# A nanobody against a xylanase inhibitor N-terminal domain-containing protein

The starting design is a nanobody directed at a xylanase inhibitor N-terminal domain-containing protein from the BOP clade of grasses. All structures and binding outcomes here are computational predictions, not assay results.

Target sequence, possibly one domain of the protein: MESKLQIISAFLLLFCLCRRGEALCSLSDLVVTQTTVPGQIADEPFYHVTVENRCICTQTDVKLSCAGFDSPMHVDPSIIRRDGDLCTLNDGGPVTNDRTVSFYYAGKTRVSFAPVSSTISCS

Starting nanobody: QVQLQESGGGLVQAGGSLRLSCAASGNISSFNFMGWYRQAPGKEREFVAGIFNGNTNYADSVKGRFTISRDNAKNTVYLQMNSLKPEDTAVYYCAAQRYGGAYDYWGQGTQVTVSS

The two are predicted to dock like this:
């Protein structure tokens, strides 16, 4: 009896914290890091891109700017899919506070991946 | 969840050879990427070699000396390291990413020490 009340109280606290976190969370909590991987694929430089979510609330439907993204190496479209100058990350799936999303690509020039939009979910 | 288990590290004299293995456990049918990174004391982790959808890639510092290979049926990647140099001394980490998944998985690392 007493432990069920404690569990329910913890759920209510987590719900309140998530809503407050949602009010404080923004697109700028998505941090994109890109490093050059030594070596080449198809005679083009090779890169590793990571997307970290620094907010406790999950961000979904993440779109990155990706003008010029045209990798001769096949990149799984469920990880990053281009539509014009926008790319959908993780097929619209979650980027959580505790899991980075990453992908590798090759290209003659470095692509400037930057967050454009997301949906913030604090539940 | 993917767990990666490295083996084959150790102490070796310069000019010698080692073969590292990394076996994946868990529910995995295929990987988009499997490969090796290394980290020397006081340095950032750096890419060594990897297999990306059947294409191999090597850091310039190891080309011609290291060979990566993969047994897809066992979800295991191997790193054959020949003509080892003291500069190759580092903790070697296996890394992997599943097809259809966007998350990197990392092993615990295995120490390689090359004495002069």
């Amino acid at each position: 009896m007493e432990s069920k009340l404690q569990i329910i109280s913890a759920f209510l606290l987590l719900f309140c914290l998530c809503r407050r976190g949602e009010a404080l969370c923004s697109l700028s909590d998505l941090v994109v890091t890109q490093t050059t991987v030594p070596g080449q694929i198809a005679d083009e430089p090779f890169y590793h891109v990571t997307v970290e979510n620094r907010c406790i609330c999950t961000q979904t439907d993440v779109k990155l700017s990706c003008a010029g993204f045209d990798s001769p190496m096949h990149v799984d479209p469920s990880i990053i899919r281009r539509d014009g100058d926008l790319c959908t990350l993780n097929d619209g799936g979650p980027v959580t506070n505790d899991r980075t999303v990453s992908f590798y690509y090759a290209g003659k020039t470095r692509v400037s991946f930057a967050p454009v939009s997301s949906t913030i979910s604090c539940s | 969840q993917v767990q990666l288990q490295e083996s084959g590290g150790g102490l070796v004299q310069a000019g010698g050879s080692l073969r590292l293995s990394c076996a994946a456990s868990g529910n995995i049918s295929s990987f988009n990427f499997m490969g090796w990174y290394r980290q020397a004391p006081g340095k950032e982790r750096e890419f060594v070699a990897g297999i990306f959808n059947g294409n191999t890639n090597y850091a310039d510092s190891v080309k011609g000396r290291f060979t990566i290979s993969r047994d897809n049926a066992k979800n295991t990647v191997y790193l054959q390291m020949n003509s080892l140099k003291p500069e190759d001394t580092a903790v070697y980490y296996c890394a992997a990413q599943r097809y259809g998944g966007a998350y990197d998985y990392w092993g615990q690392g295995t120490q390689v020490t090359v004495s002069s």

Numbering is sequential along each chain and follows no antibody scheme. The binder's CDR3 lies along the target strand carrying Val101 and Ser102 and reaches the loops around target Asp76 and Arg99. CDR2 meets target Ile41, Phe46, Met73 and His74, while CDR1 and the framework help enclose target Tyr104.

Each candidate carries one substitution and is compared with the incumbent, the best design so far.

## 1. Glutamine 97 to threonine

Changing glutamine 97 to threonine in CDR3 decreases the binder's predicted affinity. Gln97 hydrogen-bonds to the backbone and side chain of target Ser102, whereas the candidate has no reliable pose. Threonine is also polar but is probably too short to span the gap.

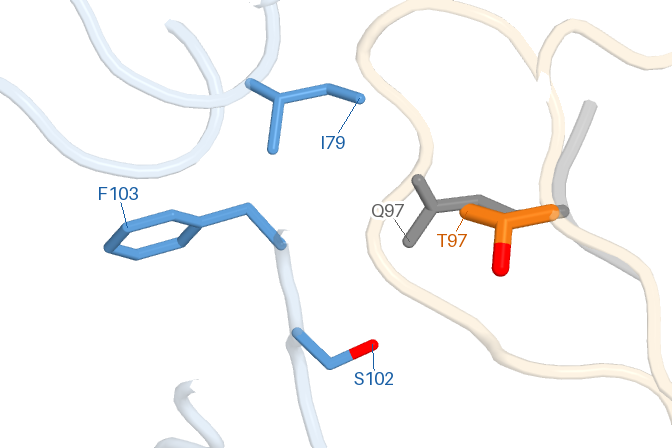
Glutamine 97 to threonine, overlaid on the earlier pose near target Ile79, Ser102 and Phe103, with the old side chain gray, the new one orange and target residues blue. In every panel, a dashed line is a polar contact in that particular model; the text counts only contacts that most of the models share.

## 2. Tyrosine 103 to histidine

The binder with tyrosine 103 changed to histidine is predicted to underperform the incumbent. This CDR3 tyrosine hydrogen-bonds to the backbone of target Pro94 and rests against target Arg99 and Val101. With histidine the placement becomes uncertain, perhaps because the smaller ring offers less reach and less packing surface.

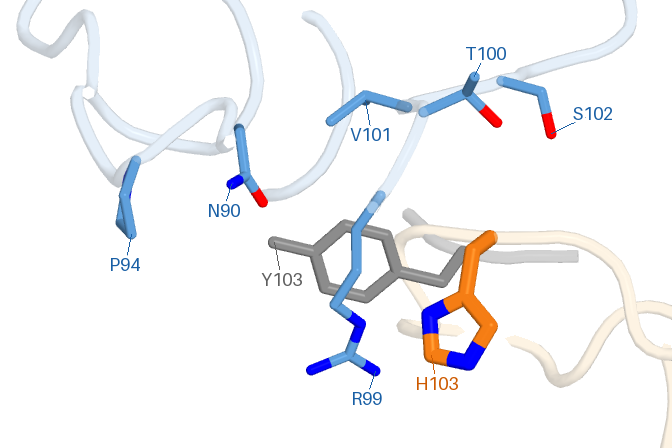
Tyrosine 103 to histidine, near target Pro94, Arg99 and Val101.

## 3. Phenylalanine 52 to methionine

With phenylalanine 52 changed to methionine, computed affinity falls. The CDR2 ring nestles among target Phe46, Met73 and Tyr104, and no dependable arrangement emerges without it. Methionine keeps the nonpolar character, which suggests that this patch also rewards a flat, rigid aromatic shape.

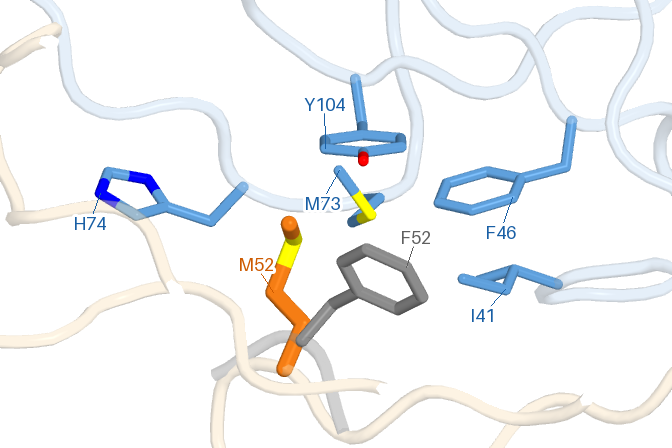
Phenylalanine 52 to methionine, overlaid on the earlier pose beside target Phe46, Met73 and Tyr104.

## 4. Alanine 102 to methionine

Substituting alanine 102 to methionine lowers the expected affinity. In CDR3, Ala102 pairs backbone to backbone with target Ser102 and tucks against target Ile79, Asn90 and Val101. The candidate cannot be placed with confidence. A longer side chain plausibly crowds this niche and pushes the backbones apart.

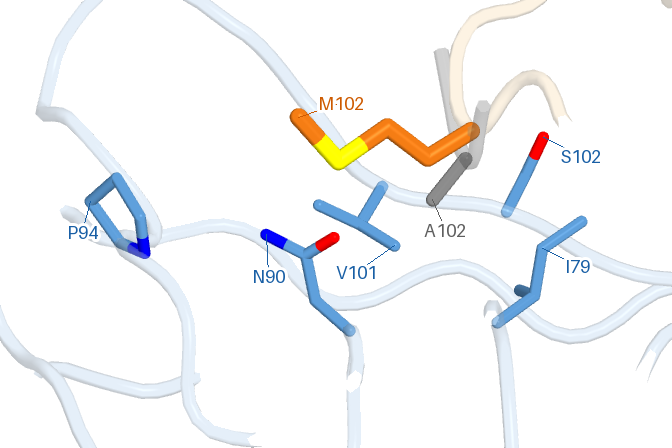
Alanine 102 to methionine, among target Ile79, Asn90, Val101 and Ser102.

## 5. Aspartate 104 to isoleucine

The candidate with aspartate 104 changed to isoleucine trails the incumbent in predicted binding. Asp104, in CDR3, hydrogen-bonds to target Ser102, which a hydrocarbon side chain cannot do. The candidate's pose is unresolved, so it is unclear whether that bond accounts for the difference.

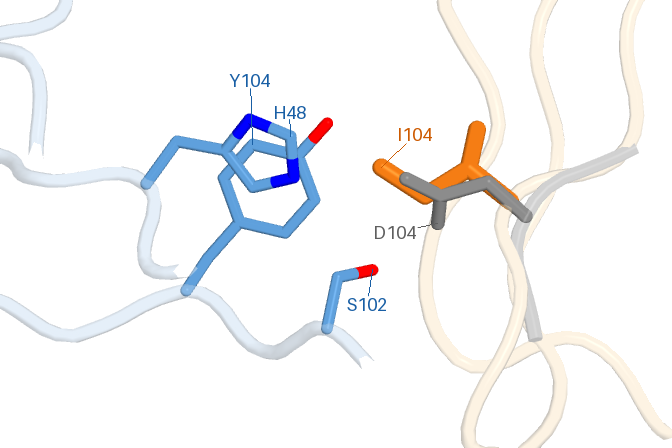
Aspartate 104 to isoleucine, overlaid on the earlier pose near target His48, Ser102 and Tyr104.

## 6. Aspartate 104 to histidine

With aspartate 104 changed to histidine, modelled affinity drops. Histidine could in principle replace the hydrogen bond to target Ser102, yet no trustworthy complex results. Hydrogen-bonding ability alone appears insufficient here, and the starting design remains the incumbent.

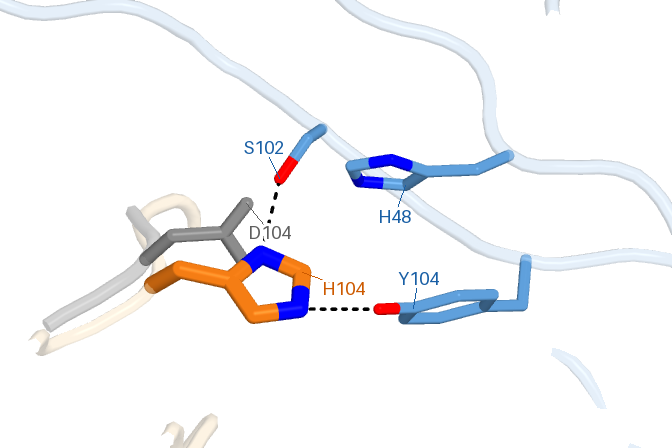
Aspartate 104 to histidine, near target His48, Ser102 and Tyr104.

## 7. Asparagine 55 to tyrosine

Changing asparagine 55 to tyrosine in CDR2 increases predicted affinity. Asn55 has no persistent contact with the target, but Tyr55 lies against target Ile41 and Met73. The ring probably helps by covering nonpolar surface that the short amide leaves unused. In CDR1, binder Asn32 also gains packing and a hydrogen bond with target Asp76. This candidate becomes the incumbent.

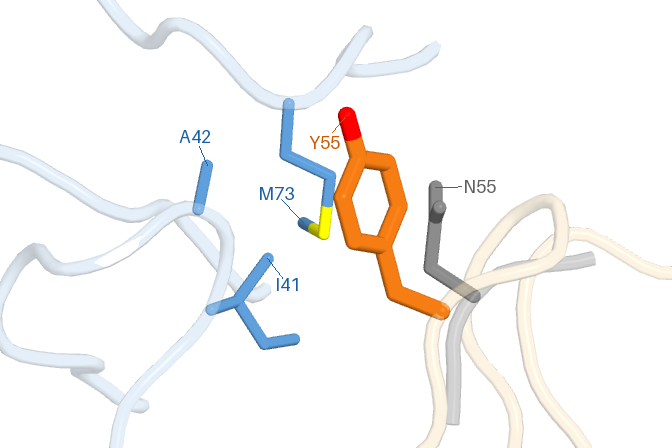
Asparagine 55 to tyrosine, beside target Ile41, Ala42 and Met73.

## 8. Aspartate 104 to isoleucine

The binder with aspartate 104 changed to isoleucine, now alongside Tyr55, is predicted to fall far short of the incumbent. The side chain again gives up its hydrogen bond to target Ser102, and no credible pose is found. The contacts do not explain the larger penalty.

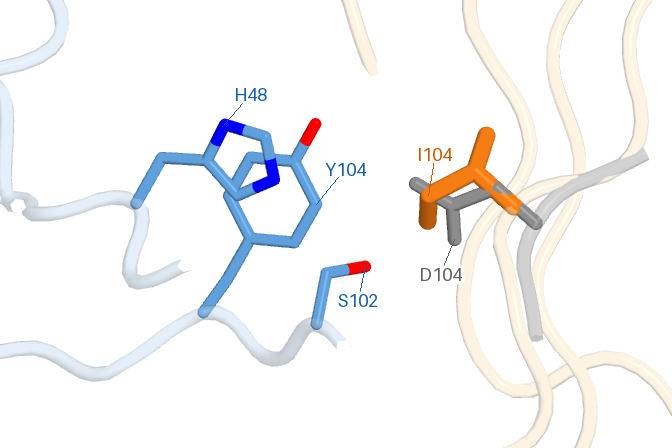
Aspartate 104 to isoleucine, overlaid on the earlier pose with target His48, Ser102 and Tyr104.

## 9. Alanine 102 to leucine

With alanine 102 changed to leucine, expected affinity falls sharply. The snug fit against target Ile79, Asn90 and Val101 gives way to an uncertain pose. Branched leucine and flexible methionine both fare poorly, pointing to a size limit where the binder's backbone meets target Ser102.

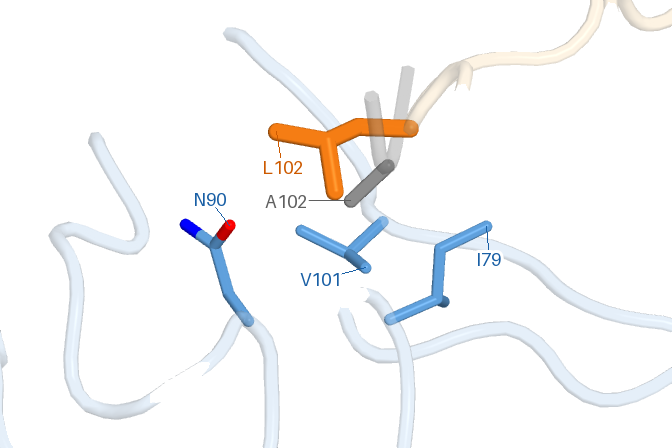
Alanine 102 to leucine, among target Ile79, Asn90 and Val101.

## 10. Tyrosine 103 to arginine

Substituting tyrosine 103 to arginine greatly decreases computed affinity. In the incumbent, the tyrosine bonds to the backbone of target Pro94 and covers target Arg99, Thr100 and Val101. The candidate has no convincing placement. Like histidine, arginine lacks the broad phenolic ring, and its charge may also repel target Arg99.

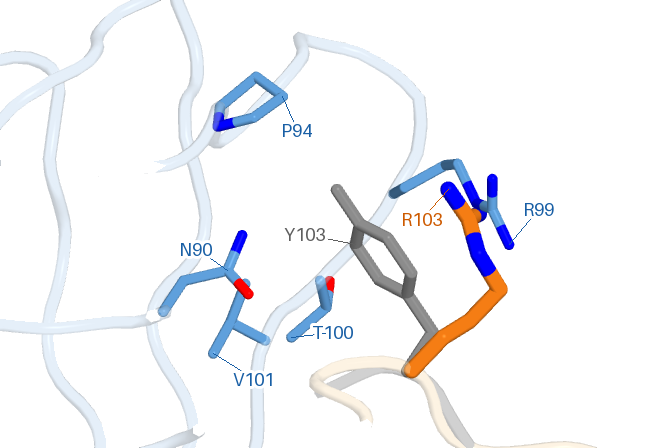
Tyrosine 103 to arginine, overlaid on the earlier pose near target Pro94, Arg99, Thr100 and Val101.

## 11. Asparagine 53 to threonine

The candidate with asparagine 53 changed to threonine underperforms the incumbent in predicted binding. This CDR2 asparagine hydrogen-bonds to the backbone of target His74, a residue that threonine only grazes. Binder Tyr103 also loses contact with target Thr100. The hydroxyl probably cannot reach as far as the amide does.

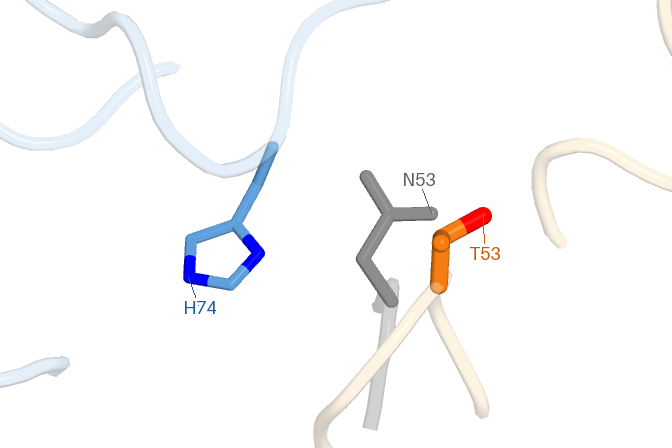
Asparagine 53 to threonine, beside target His74.

## 12. Asparagine 57 to valine

With asparagine 57 changed to valine, modelled affinity rises. Asn57, in CDR2, hydrogen-bonds to the backbone of target Pro38 and Gln40 and touches target Gly39 and Ile41. Valine forfeits the bonds, keeps the packing and adds target Phe46. Burying an amide costs it its interactions with water, so a nonpolar group may be the better bargain here. The new incumbent carries Tyr55 and Val57.

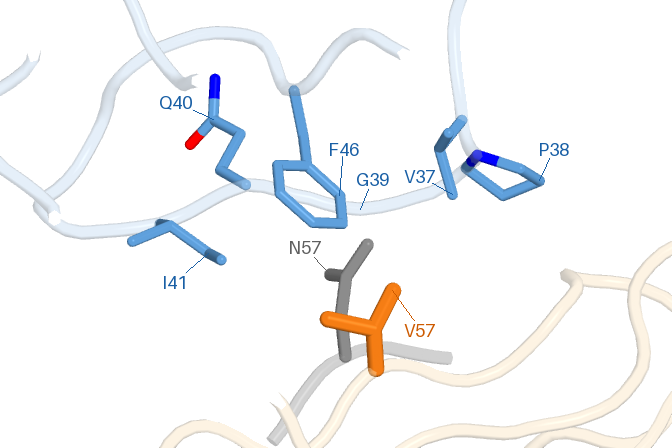
Asparagine 57 to valine, near target Pro38, Gly39, Gln40, Ile41 and Phe46.

## 13. Glutamine 97 to phenylalanine

Changing glutamine 97 to phenylalanine sharply reduces predicted affinity. The incumbent's glutamine hydrogen-bonds to the backbone of target Ser102, while the candidate's position is indeterminate. A bulky ring with no polar group probably leaves that backbone without a partner.

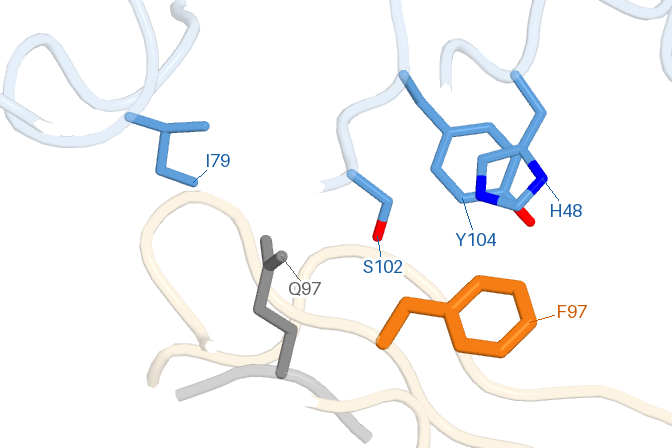
Glutamine 97 to phenylalanine, among target His48, Ile79, Ser102 and Tyr104.

## 14. Phenylalanine 33 to isoleucine

The binder with phenylalanine 33 changed to isoleucine is expected to bind far more weakly than the incumbent. This CDR1 ring leans on target Tyr104, and the candidate yields no reliable pose. Isoleucine may be unable to reproduce the aromatic contact, or to support the neighboring binder loops as well.

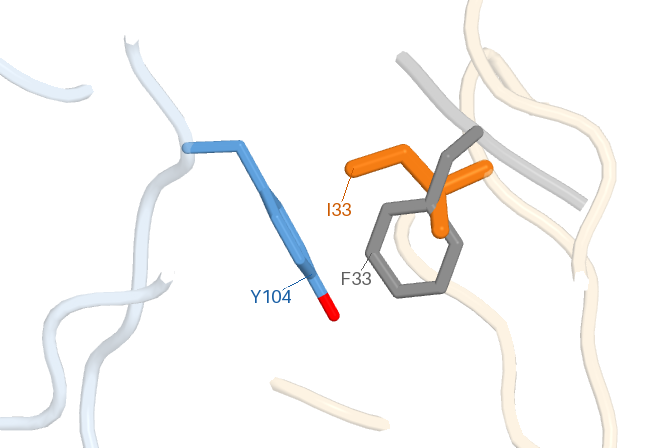
Phenylalanine 33 to isoleucine, beside target Tyr104.

## 15. Aspartate 104 to isoleucine

With aspartate 104 changed to isoleucine alongside both Tyr55 and Val57, predicted affinity rises. Ile104 packs against target Ser102 in place of the hydrogen bond. Binder Ala102 loses contact with target Ile79, and binder Tyr103 with target Val101.

These contacts do not explain the reversal. The only sequence difference from candidate 8 is Val57, so a firmer CDR2 hold may let CDR3 accommodate the isoleucine. This candidate becomes the incumbent.

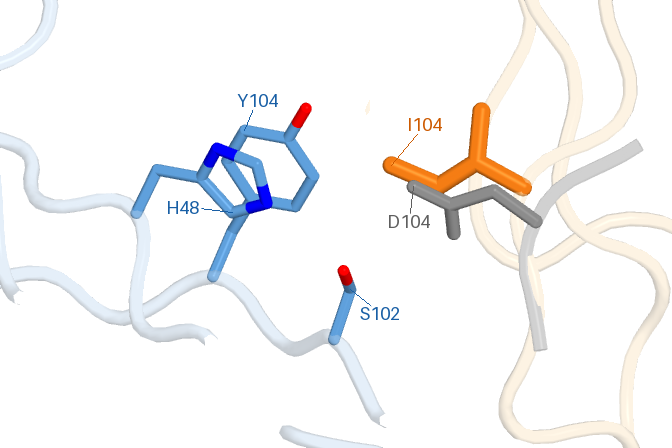
Aspartate 104 to isoleucine, shown with target His48, Ser102 and Tyr104.

## 16. Tyrosine 99 to lysine

Substituting tyrosine 99 to lysine leaves computed affinity essentially unchanged. The CDR3 tyrosine rests on target Asp76, whereas lysine scarcely meets it and forms no salt bridge despite the opposite charge. This side chain seems to contribute little, and the incumbent keeps Tyr99.

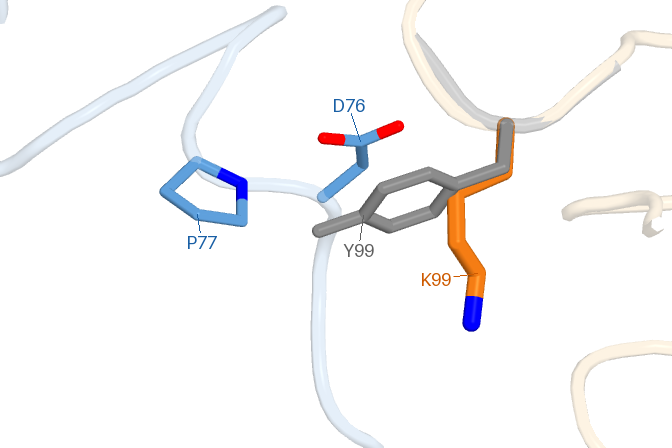
Tyrosine 99 to lysine, near target Asp76 and Pro77.

## 17. Glycine 100 to aspartate

The candidate with glycine 100 changed to aspartate lags far behind the incumbent in predicted binding. The backbone of this CDR3 glycine hydrogen-bonds to target Asp76, and the candidate finds no dependable pose. Aspartate would bring like charges together and may also prevent a backbone turn that glycine permits.

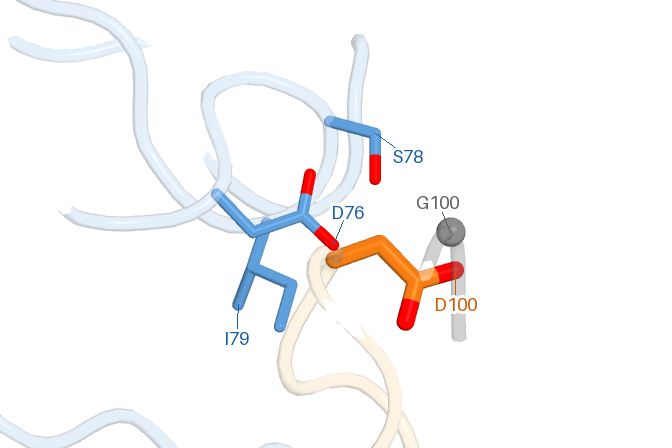
Glycine 100 to aspartate, overlaid on the earlier pose near target Asp76, Ser78 and Ile79.

## 18. Glutamine 97 to methionine

With glutamine 97 changed to methionine, expected affinity falls steeply. Methionine has similar length but cannot donate a hydrogen bond to the backbone of target Ser102, and the pose is again uncertain. Together with threonine and phenylalanine, it suggests that this position needs both reach and a polar tip.

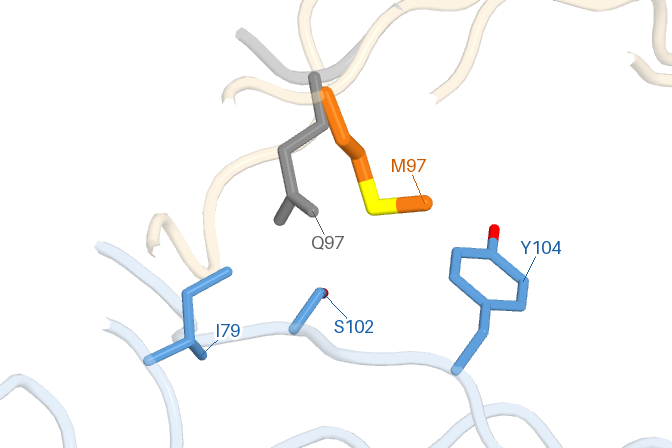
Glutamine 97 to methionine, overlaid on the earlier pose near target Ile79, Ser102 and Tyr104.

## The resulting design

The best design overall is candidate 15, which combines asparagine 55 to tyrosine, asparagine 57 to valine and aspartate 104 to isoleucine. It has a confidently modelled interface and is predicted to bind far better than the starting design.

Final sequence: QVQLQESGGGLVQAGGSLRLSCAASGNISSFNFMGWYRQAPGKEREFVAGIFNGYTVYADSVKGRFTISRDNAKNTVYLQMNSLKPEDTAVYYCAAQRYGGAYIYWGQGTQVTVSS

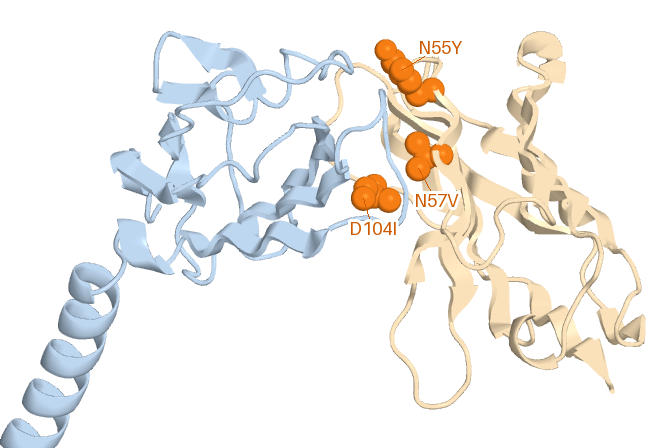
The whole final complex, with the target pale blue, the binder pale orange and the side chains that differ from the start as orange spheres.

## What this target wants from a binder

The predictions favor nonpolar coverage of target Ile41, Phe46 and Met73, supplied by aromatic rings at binder positions 52 and 55 and valine at 57. Around target Tyr104 they favor keeping binder Phe33 as well as Phe52. The framework adds a hydrogen bond from Tyr37 to that tyrosine and packing from Phe47 on target Val37 and Pro38, though neither binder position is varied.

They also favor well-placed polar anchors: binder Gln97 and the backbone of Ala102 against target Ser102, binder Asn53 against the backbone of target His74, and the backbone of binder Gly100 against target Asp76. Binder position 103 does best as tyrosine beside target Arg99, while position 99 tolerates lysine.

The changes to avoid in the binder are bulk at 102, negative charge at 100, histidine or arginine at 103, shorter or nonpolar replacements for the amide at 97, threonine at 53, and loss of the rings at 33 and 52. At 104, the predictions favor isoleucine only in the design that already has Tyr55 and Val57, and aspartate in the earlier ones.